# Reading antibody substitutions against an AbiEii/AbiGii toxin family protein

The surface this antibody Fv covers is mostly helical, mixing exposed aromatic side chains and prolines with scattered charges. It belongs to a nucleotidyl transferase AbiEii/AbiGii toxin family protein from Gammaproteobacteria. Every structure and binding outcome here is computed rather than measured.

Target: MEAVEDDYGFAAVQVVSLPDLYGGKICAALDRQHPRDLFDVKLLLDQGGLDRSVFEGFLVYLLGHPRPLNEVINPRLKPLDDVYRQEFVGMARADIPLQQLEDVRHELLTRLGQLMTDEDIRFLMAFKQGAPDWTLFPLSGADQLPAVRWKLANIQKMGADKHRQSLTLLEQALGSLRR

Starting Fv: VH: QVQLQESGPGLVKPSETLSLTCTVSGGFSYYGYAAVGWIRQPPGKGLEWIGSINYYENTDYNPSLKSRVTISVDTSKNQFSLKMNSMTAADTAVYYCARGGDFDLFLFFAAAFGAFDYWGQGTLVTVSS VL: QSALTQPPSVSGAPGQRVAISCTGSSANIAEYFFGHWYQQLPRTAPKLLIYGNNKRPSGVPDRFSGSQSGTSASLVITGLQPEDEADYFCQSLLINEMAAVFGTGTKVTVL

Predicted structure:
Amino acid sequence: MEAVEDDYGFAAVQVVSLPDLYGGKICAALDRQHPRDLFDVKLLLDQGGLDRSVFEGFLVYLLGHPRPLNEVINPRLKPLDDVYRQEFVGMARADIPLQQLEDVRHELLTRLGQLMTDEDIRFLMAFKQGAPDWTLFPLSGADQLPAVRWKLANIQKMGADKHRQSLTLLEQALGSLRR
Amino acid sequence: QVQLQESGPGLVKPSETLSLTCTVSGGFSYYGYAAVGWIRQPPGKGLEWIGSINYYENTDYNPSLKSRVTISVDTSKNQFSLKMNSMTAADTAVYYCARGGDFDLFLFFAAAFGAFDYWGQGTLVTVSS
Amino acid sequence: QSALTQPPSVSGAPGQRVAISCTGSSANIAEYFFGHWYQQLPRTAPKLLIYGNNKRPSGVPDRFSGSQSGTSASLVITGLQPEDEADYFCQSLLINEMAAVFGTGTKVTVL
């Protein structure tokens, strides 16, 4: 399918390239941790292509992600050996050792931590508090995306105890990422 | 090719619990976060959304049905279940499962957010005394 | 929970234009109204026809088009064909209620 103009002005500028936008691939690699996603991210990292622009795209996909933010940026590392054997071996990528794909997860998290600024952290914490300051967000129009609006509405409905715990988890995850 | 198939009993007695299963087969998009929705249609009438679930087991329910509906998933079998308590004659309908928009990336297809792109054939459930 | 209101029926001769309205009352729907449209041929499951107000899935002819303004969406069929005789449903989201909602449905009759 060719690139399609979006009916949102922001989305037309940012989203036209999104079928292949690495921001979404980075989220998938951290979340489901499939060898195919990890291989794609490895190629990006090897080319030096994870820069601030790609990182800002990642932030948009992070905000709209169905998982809690802390779980995406501080993922529990999954065993990859069965999925590697069953769904990756025998593809054109079969000569990539499993250990290299496992290492991608650590390299990716390190690089994301290097790219994340204090302003990004302040924004993410305010977003999780349910009161984002969109003037701190690097891309315009993210506040209009349905997935982002849905996520914010869900956060605003959290019970007080769960919400407080989720803020602590996010703060800890951001601290771990920046180390 | 993505396919969805509903299964379960076609006849339920009043006050009993409906239990349906939706089996999803075919390829996956590794970039999407597919949600399955349950939708029903009484004979000759319109569509009513019952609820949705994603692969992370987050559920959303129609407020008018929420007190008697449970949706669950067994990701090892790609099976999604609907349970609806306290069935009445008004619950007689064709019950569909449908997949939420699962394009390459959910934010690129933010316009597809909440759409149902593939539907099962539906199963008629009759509530009869 | 609010329903999306559609006319019960519309009709047209082959080659004509028909339009179907879909109207909600929620301010939150108006802000993020994503008019999705489904075609349901007789005795079949619904099929996604339009998503995101105006986008067509692969295989849907360009004589189907959609638009949105405020709390309303519209589906337009130009060059009406006999095979377009079906029920049409809009669908949107009530974002603050975390709920999907379908329209009341419109039967299109081809004369």

Numbering runs sequentially along each chain. Binder residues carry VH or VL, and unprefixed residues are the target's. Initially, CDR-H3 lies across G24, Y61, P146 and W150, CDR-H2 reaches D31 and P66, and the VL loops cover P146 through K157. Each design is built on and compared with the template, meaning the best design so far.

## 1. VH Y31→V and VL E97→Y

The short version for VH Y31→V with VL E97→Y: worse predicted binding. In CDR-H1, the valine trades tyrosine's faint contacts with A28 and R32 for packing against R67. In CDR-L3, VL Y97 only brushes P146, R149 and W150, much as the glutamate brushed K157. The Fv shifts, and losing the VL E31 salt bridge to R149 and VL L93's contact with W150 may outweigh the gains elsewhere.

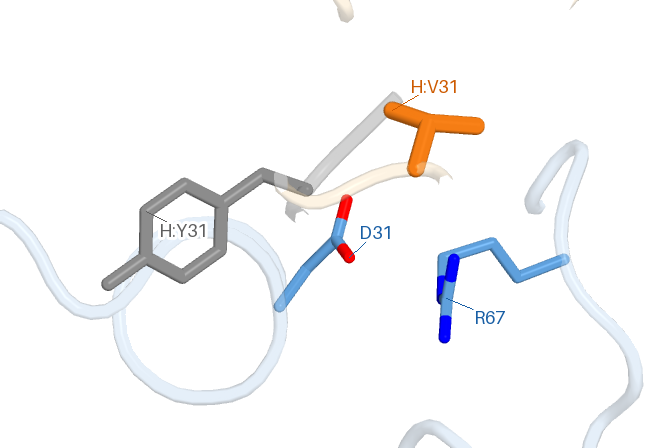
VH Y31→V near target D31 and R67, with the old binder overlaid on the new pose; close-ups show the old side chain gray, the new one orange and target residues blue. In every panel, a dashed line is a polar contact in that particular model; the description keeps to bonds found in a majority of the models.

## 2. VH L105→F and VL N96→S

VH L105→F with VL N96→S is likely a large improvement. VH F105, in CDR-H3, keeps leucine's partners, G24 and Y61, and a flat ring plausibly fits better over a glycine and beside a tyrosine. VL S96, in CDR-L3, preserves the backbone hydrogen bond to K157. The pose moves, bringing VL F33 onto P146, R149 and W150 while breaking the VL E31 salt bridge. Neither substitution can take sole credit, and both enter the template.

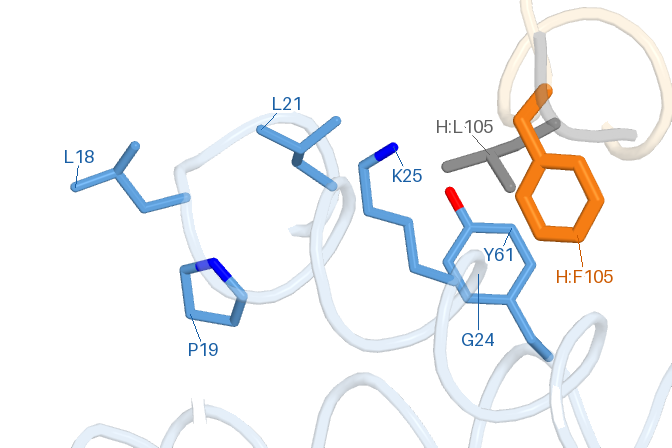
VH L105→F with target L21, G24, K25 and Y61.

## 3. VH D60→F and VH F109→S

With VH D60→F and VH F109→S, predicted binding deteriorates sharply relative to the template. VH F60, in CDR-H2, rests against W150, which the aspartate only grazed. However, VH F109 in CDR-H3 covered Y61, G64 and A147 and made a backbone hydrogen bond with A147, while serine holds no steady contact. Uncovering that largely nonpolar patch is the probable cost.

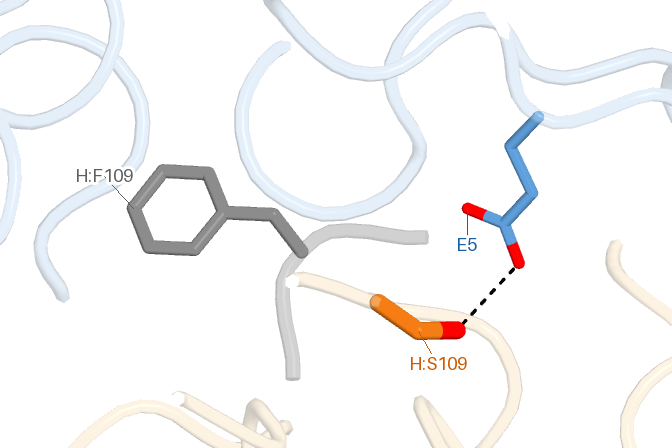
VH F109→S and target E5, with the old binder overlaid on the new pose.

## 4. VH F106→W and VL E97→D

The VH F106→W, VL E97→D variant shows poorer predicted binding. The larger CDR-H3 ring settles against L18, replacing light contacts with D20, Y61 and L145. The shorter acid in VL loses its tenuous reach to K157. These small changes don't clearly explain the decline.

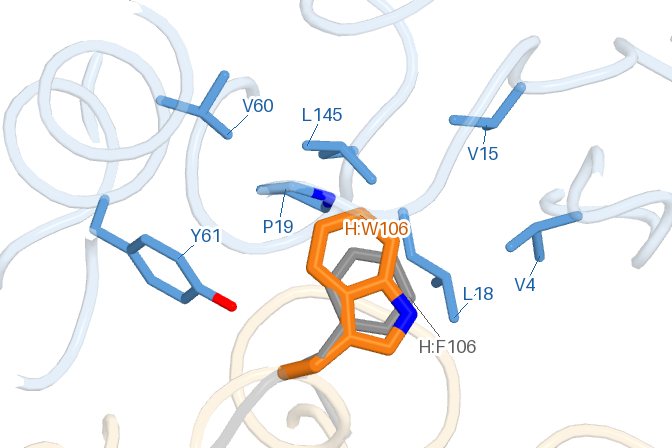
VH F106→W among target L18, P19, V60, Y61 and L145.

## 5. VH D60→E and VH F113→I

The short version for VH D60→E with VH F113→I: much worse predicted binding. The longer glutamate forms a salt bridge with K157. In CDR-H3, isoleucine keeps phenylalanine's contacts with A147 and W150 but loses P146. As the Fv shifts, VH Y56 also leaves D31 and P66. Aromatic rings stack well on proline, so losing the ring may cost more than an exposed salt bridge returns.

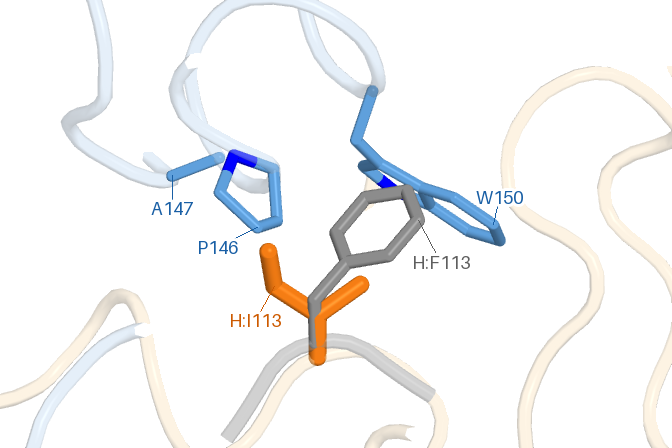
VH F113→I by target P146, A147 and W150, with the old binder overlaid on the new pose.

## 6. VH N54→H and VL S96→V

VH N54→H with VL S96→V is likely a major setback. In the template, VH N54 of CDR-H2 skims P66 and the VL S96 backbone bonds to K157. The variant cannot be placed reliably on the target, so there are no new contacts to interpret. A bulkier histidine or a branched valine could disturb its loop, but that is conjecture.

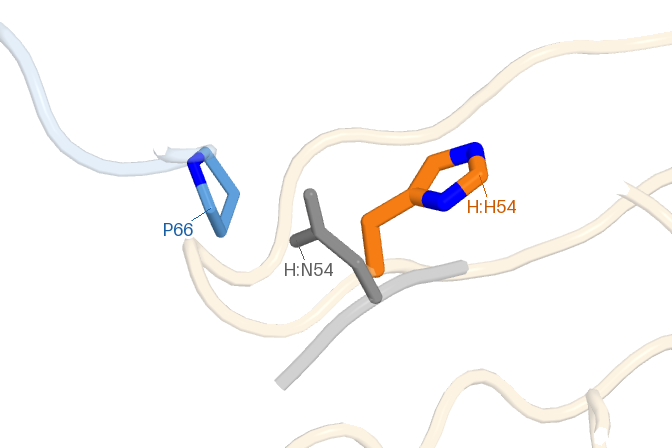
VH N54→H near target P66, with the variant overlaid on the earlier design's pose.

## 7. VH N58→K and VL N53→Q

With VH N58→K and VL N53→Q, predicted binding stays about the same. The CDR-H2 lysine exchanges a glancing contact with P66 for a hydrogen bond to N154, while VL position 53 in CDR-L2 has no lasting partner either way. Exposed hydrogen bonds compete with water, which may be why this one adds little. The template stays.

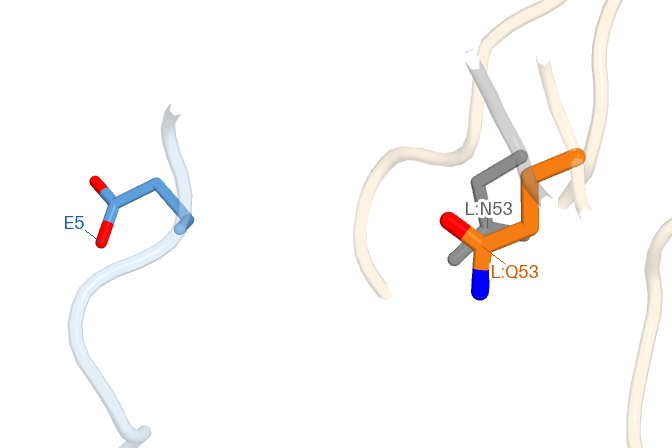
VL N53→Q near target E5.

## 8. VH A35→Q and VH A110→R

The VH A35→Q, VH A110→R variant shows better predicted binding. VH position 35 in CDR-H1 makes no steady target contact before or after. In CDR-H3, alanine only brushed L145 and P146, whereas arginine lies along L145, hydrogen-bonds to Y61 and forms a salt bridge with D20. Its long stem and charged tip appear to suit this mixed surface.

The pose also shifts, extending VH F105 onto C27, H65 and P66 as VL F33 leaves R149 and W150. An indirect contribution from the glutamine remains possible, and both substitutions carry forward.

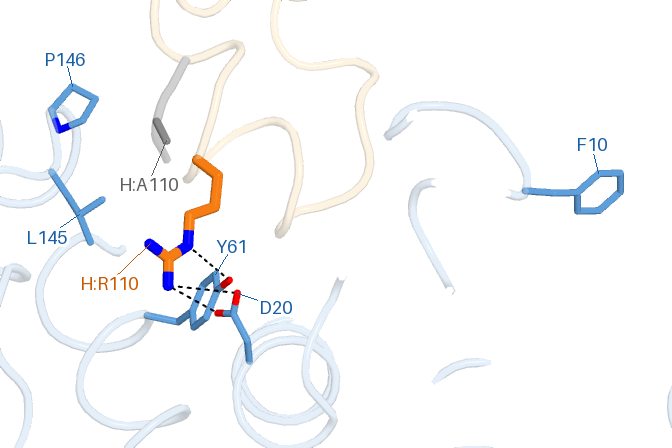
VH A110→R with target F10, D20, Y61, L145 and P146.

## 9. VL Y32→R and VL A99→D

The short version for VL Y32→R with VL A99→D: binding is expected to be far worse. The CDR-L1 tyrosine grazed R149 and the CDR-L3 alanine grazed W150, and neither replacement holds a contact. The Fv moves, separating VH F106 from V16 and VL M98 from N154. Perhaps R149 repels the arginine, or aspartate is poorly accommodated near W150.

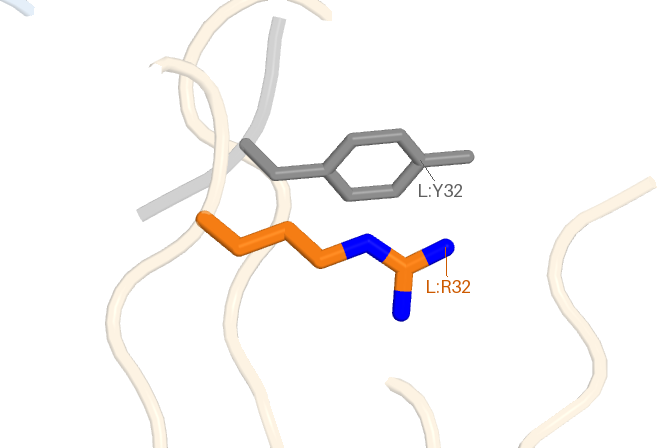
VL Y32→R, with no target residue close enough to draw.

## 10. VH F109→I and VL Y32→G

VH F109→I with VL Y32→G is likely an improvement. Isoleucine gives up V60 and L145 but still covers Y61, G64 and A147, unlike the serine in design 3. This patch seems to need hydrophobic bulk, though not necessarily a ring. Glycine sheds only a marginal contact with R149. Packing appears between VH Y56 and H65, VH R110 and Y61, and VL E31 and R149, suggesting that the neighbors settle better. Both substitutions join the template.

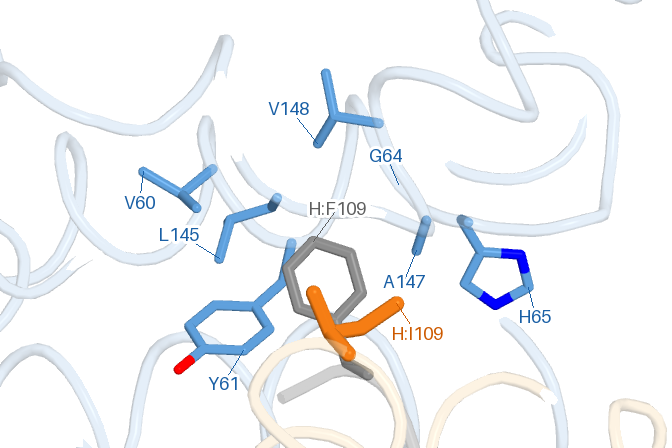
VH F109→I among target V60, Y61, G64, L145 and A147.

## 11. VH F113→L and VL I95→L

With VH F113→L and VL I95→L, predicted binding deteriorates steeply. VH L113 retains P146 and W150 but loses A147. VL L95, in CDR-L3, stays on R149 and swaps W150 for P146. The shifted pose gains hydrogen bonds to N154 and K157 but breaks the one between VH Y56 and D31. As in design 5, an aliphatic side chain seems unable to span all that VH F113 covers.

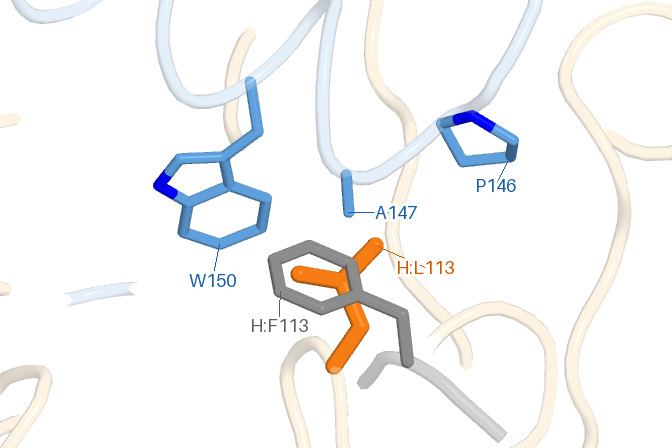
VH F113→L against target P146, A147 and W150.

## 12. VH A34→N and VL E31→G

The VH A34→N, VL E31→G variant shows essentially unchanged predicted binding. VH position 34 in CDR-H1 still has no steady partner. In CDR-L1, glycine reduces the packing against R149 to a light touch, while VH Y31 gains a hydrogen bond to R32. The glutamate looks dispensable, although gains could be masking a loss. The template is retained.

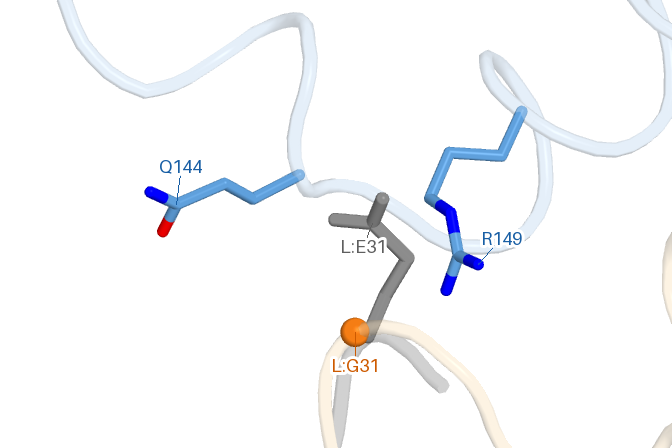
VL E31→G near target Q144 and R149.

## 13. VH F105→I and VL S96→P

The short version for VH F105→I with VL S96→P: much weaker predicted binding. Isoleucine keeps G24, C27, Y61 and H65 but misses P66. Proline, which restricts the backbone and lacks an amide hydrogen, loses the bond to K157. VH Y56 also comes away from D31 in the altered pose. Either substitution could be responsible.

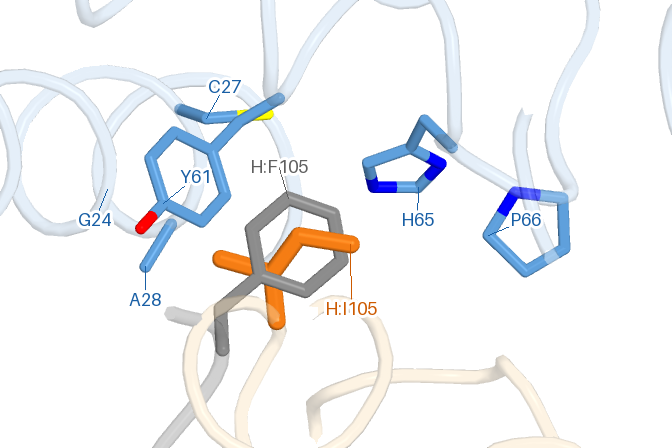
VH F105→I with target G24, C27, Y61, H65 and P66.

## 14. VH F106→G and VL M98→A

VH F106→G with VL M98→A is likely a setback. Glycine loses V16 and only skims Y61, both of which phenylalanine covered. In CDR-L3, methionine stretched across W150, A153, N154 and K157, while alanine reaches only W150. The Fv shifts, and new VH Y30 contacts apparently fail to repay the lost hydrophobic coverage.

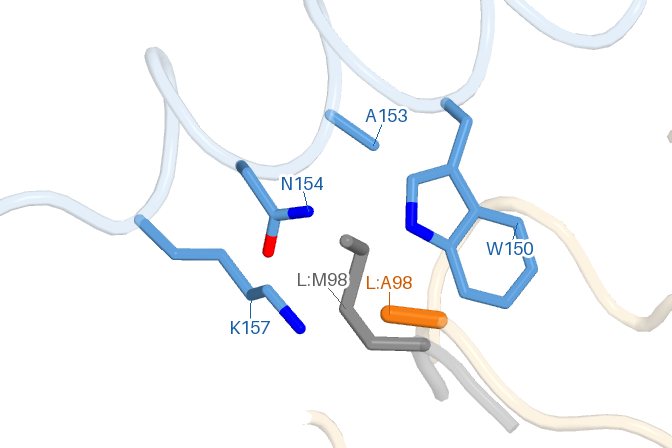
VL M98→A beside target W150, A153, N154 and K157.

## The resulting Fv

Design 10 is the best overall, with a confidently modelled interface and far better predicted binding than the start. It carries VH A35→Q, VH L105→F, VH F109→I, VH A110→R, VL Y32→G and VL N96→S.

Final Fv: VH: QVQLQESGPGLVKPSETLSLTCTVSGGFSYYGYAQVGWIRQPPGKGLEWIGSINYYENTDYNPSLKSRVTISVDTSKNQFSLKMNSMTAADTAVYYCARGGDFDFFLFIRAAFGAFDYWGQGTLVTVSS VL: QSALTQPPSVSGAPGQRVAISCTGSSANIAEGFFGHWYQQLPRTAPKLLIYGNNKRPSGVPDRFSGSQSGTSASLVITGLQPEDEADYFCQSLLISEMAAVFGTGTKVTVL

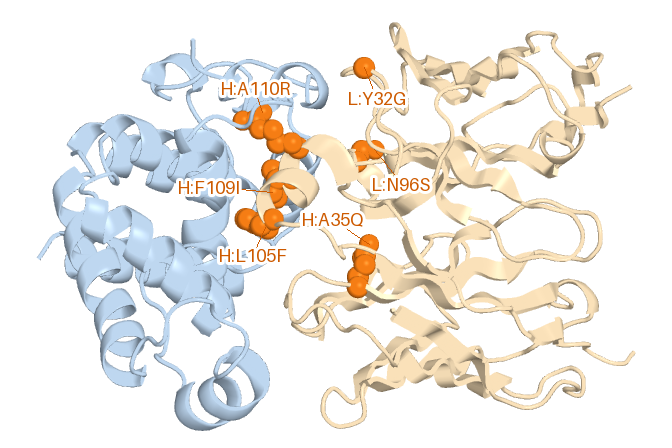
The final complex, with the target pale blue, the binder pale orange and side chains that differ from the start as orange spheres.

## What this target wants

The predictions favor a hydrophobic CDR-H3 covering two patches. Around Y61, that means phenylalanine at VH 105 and VH 106, with a compact hydrophobe at VH 109 and arginine at VH 110 reaching D20. Across P146, A147 and W150, it means keeping the ring of VH F113.

On the flanks, they favor VH Y56 hydrogen-bonded to D31, hydrophobic VL I95 and VL M98 against W150, and serine at VL 96 with its backbone bonded to K157.

Substitutions always come in pairs here, so individual preferences are inferences. The things to avoid appear to be stripping hydrophobic coverage, replacing VH F105 or VH F113 with aliphatic residues, putting valine or proline at VL 96, and trading central packing for polar contacts at the rim.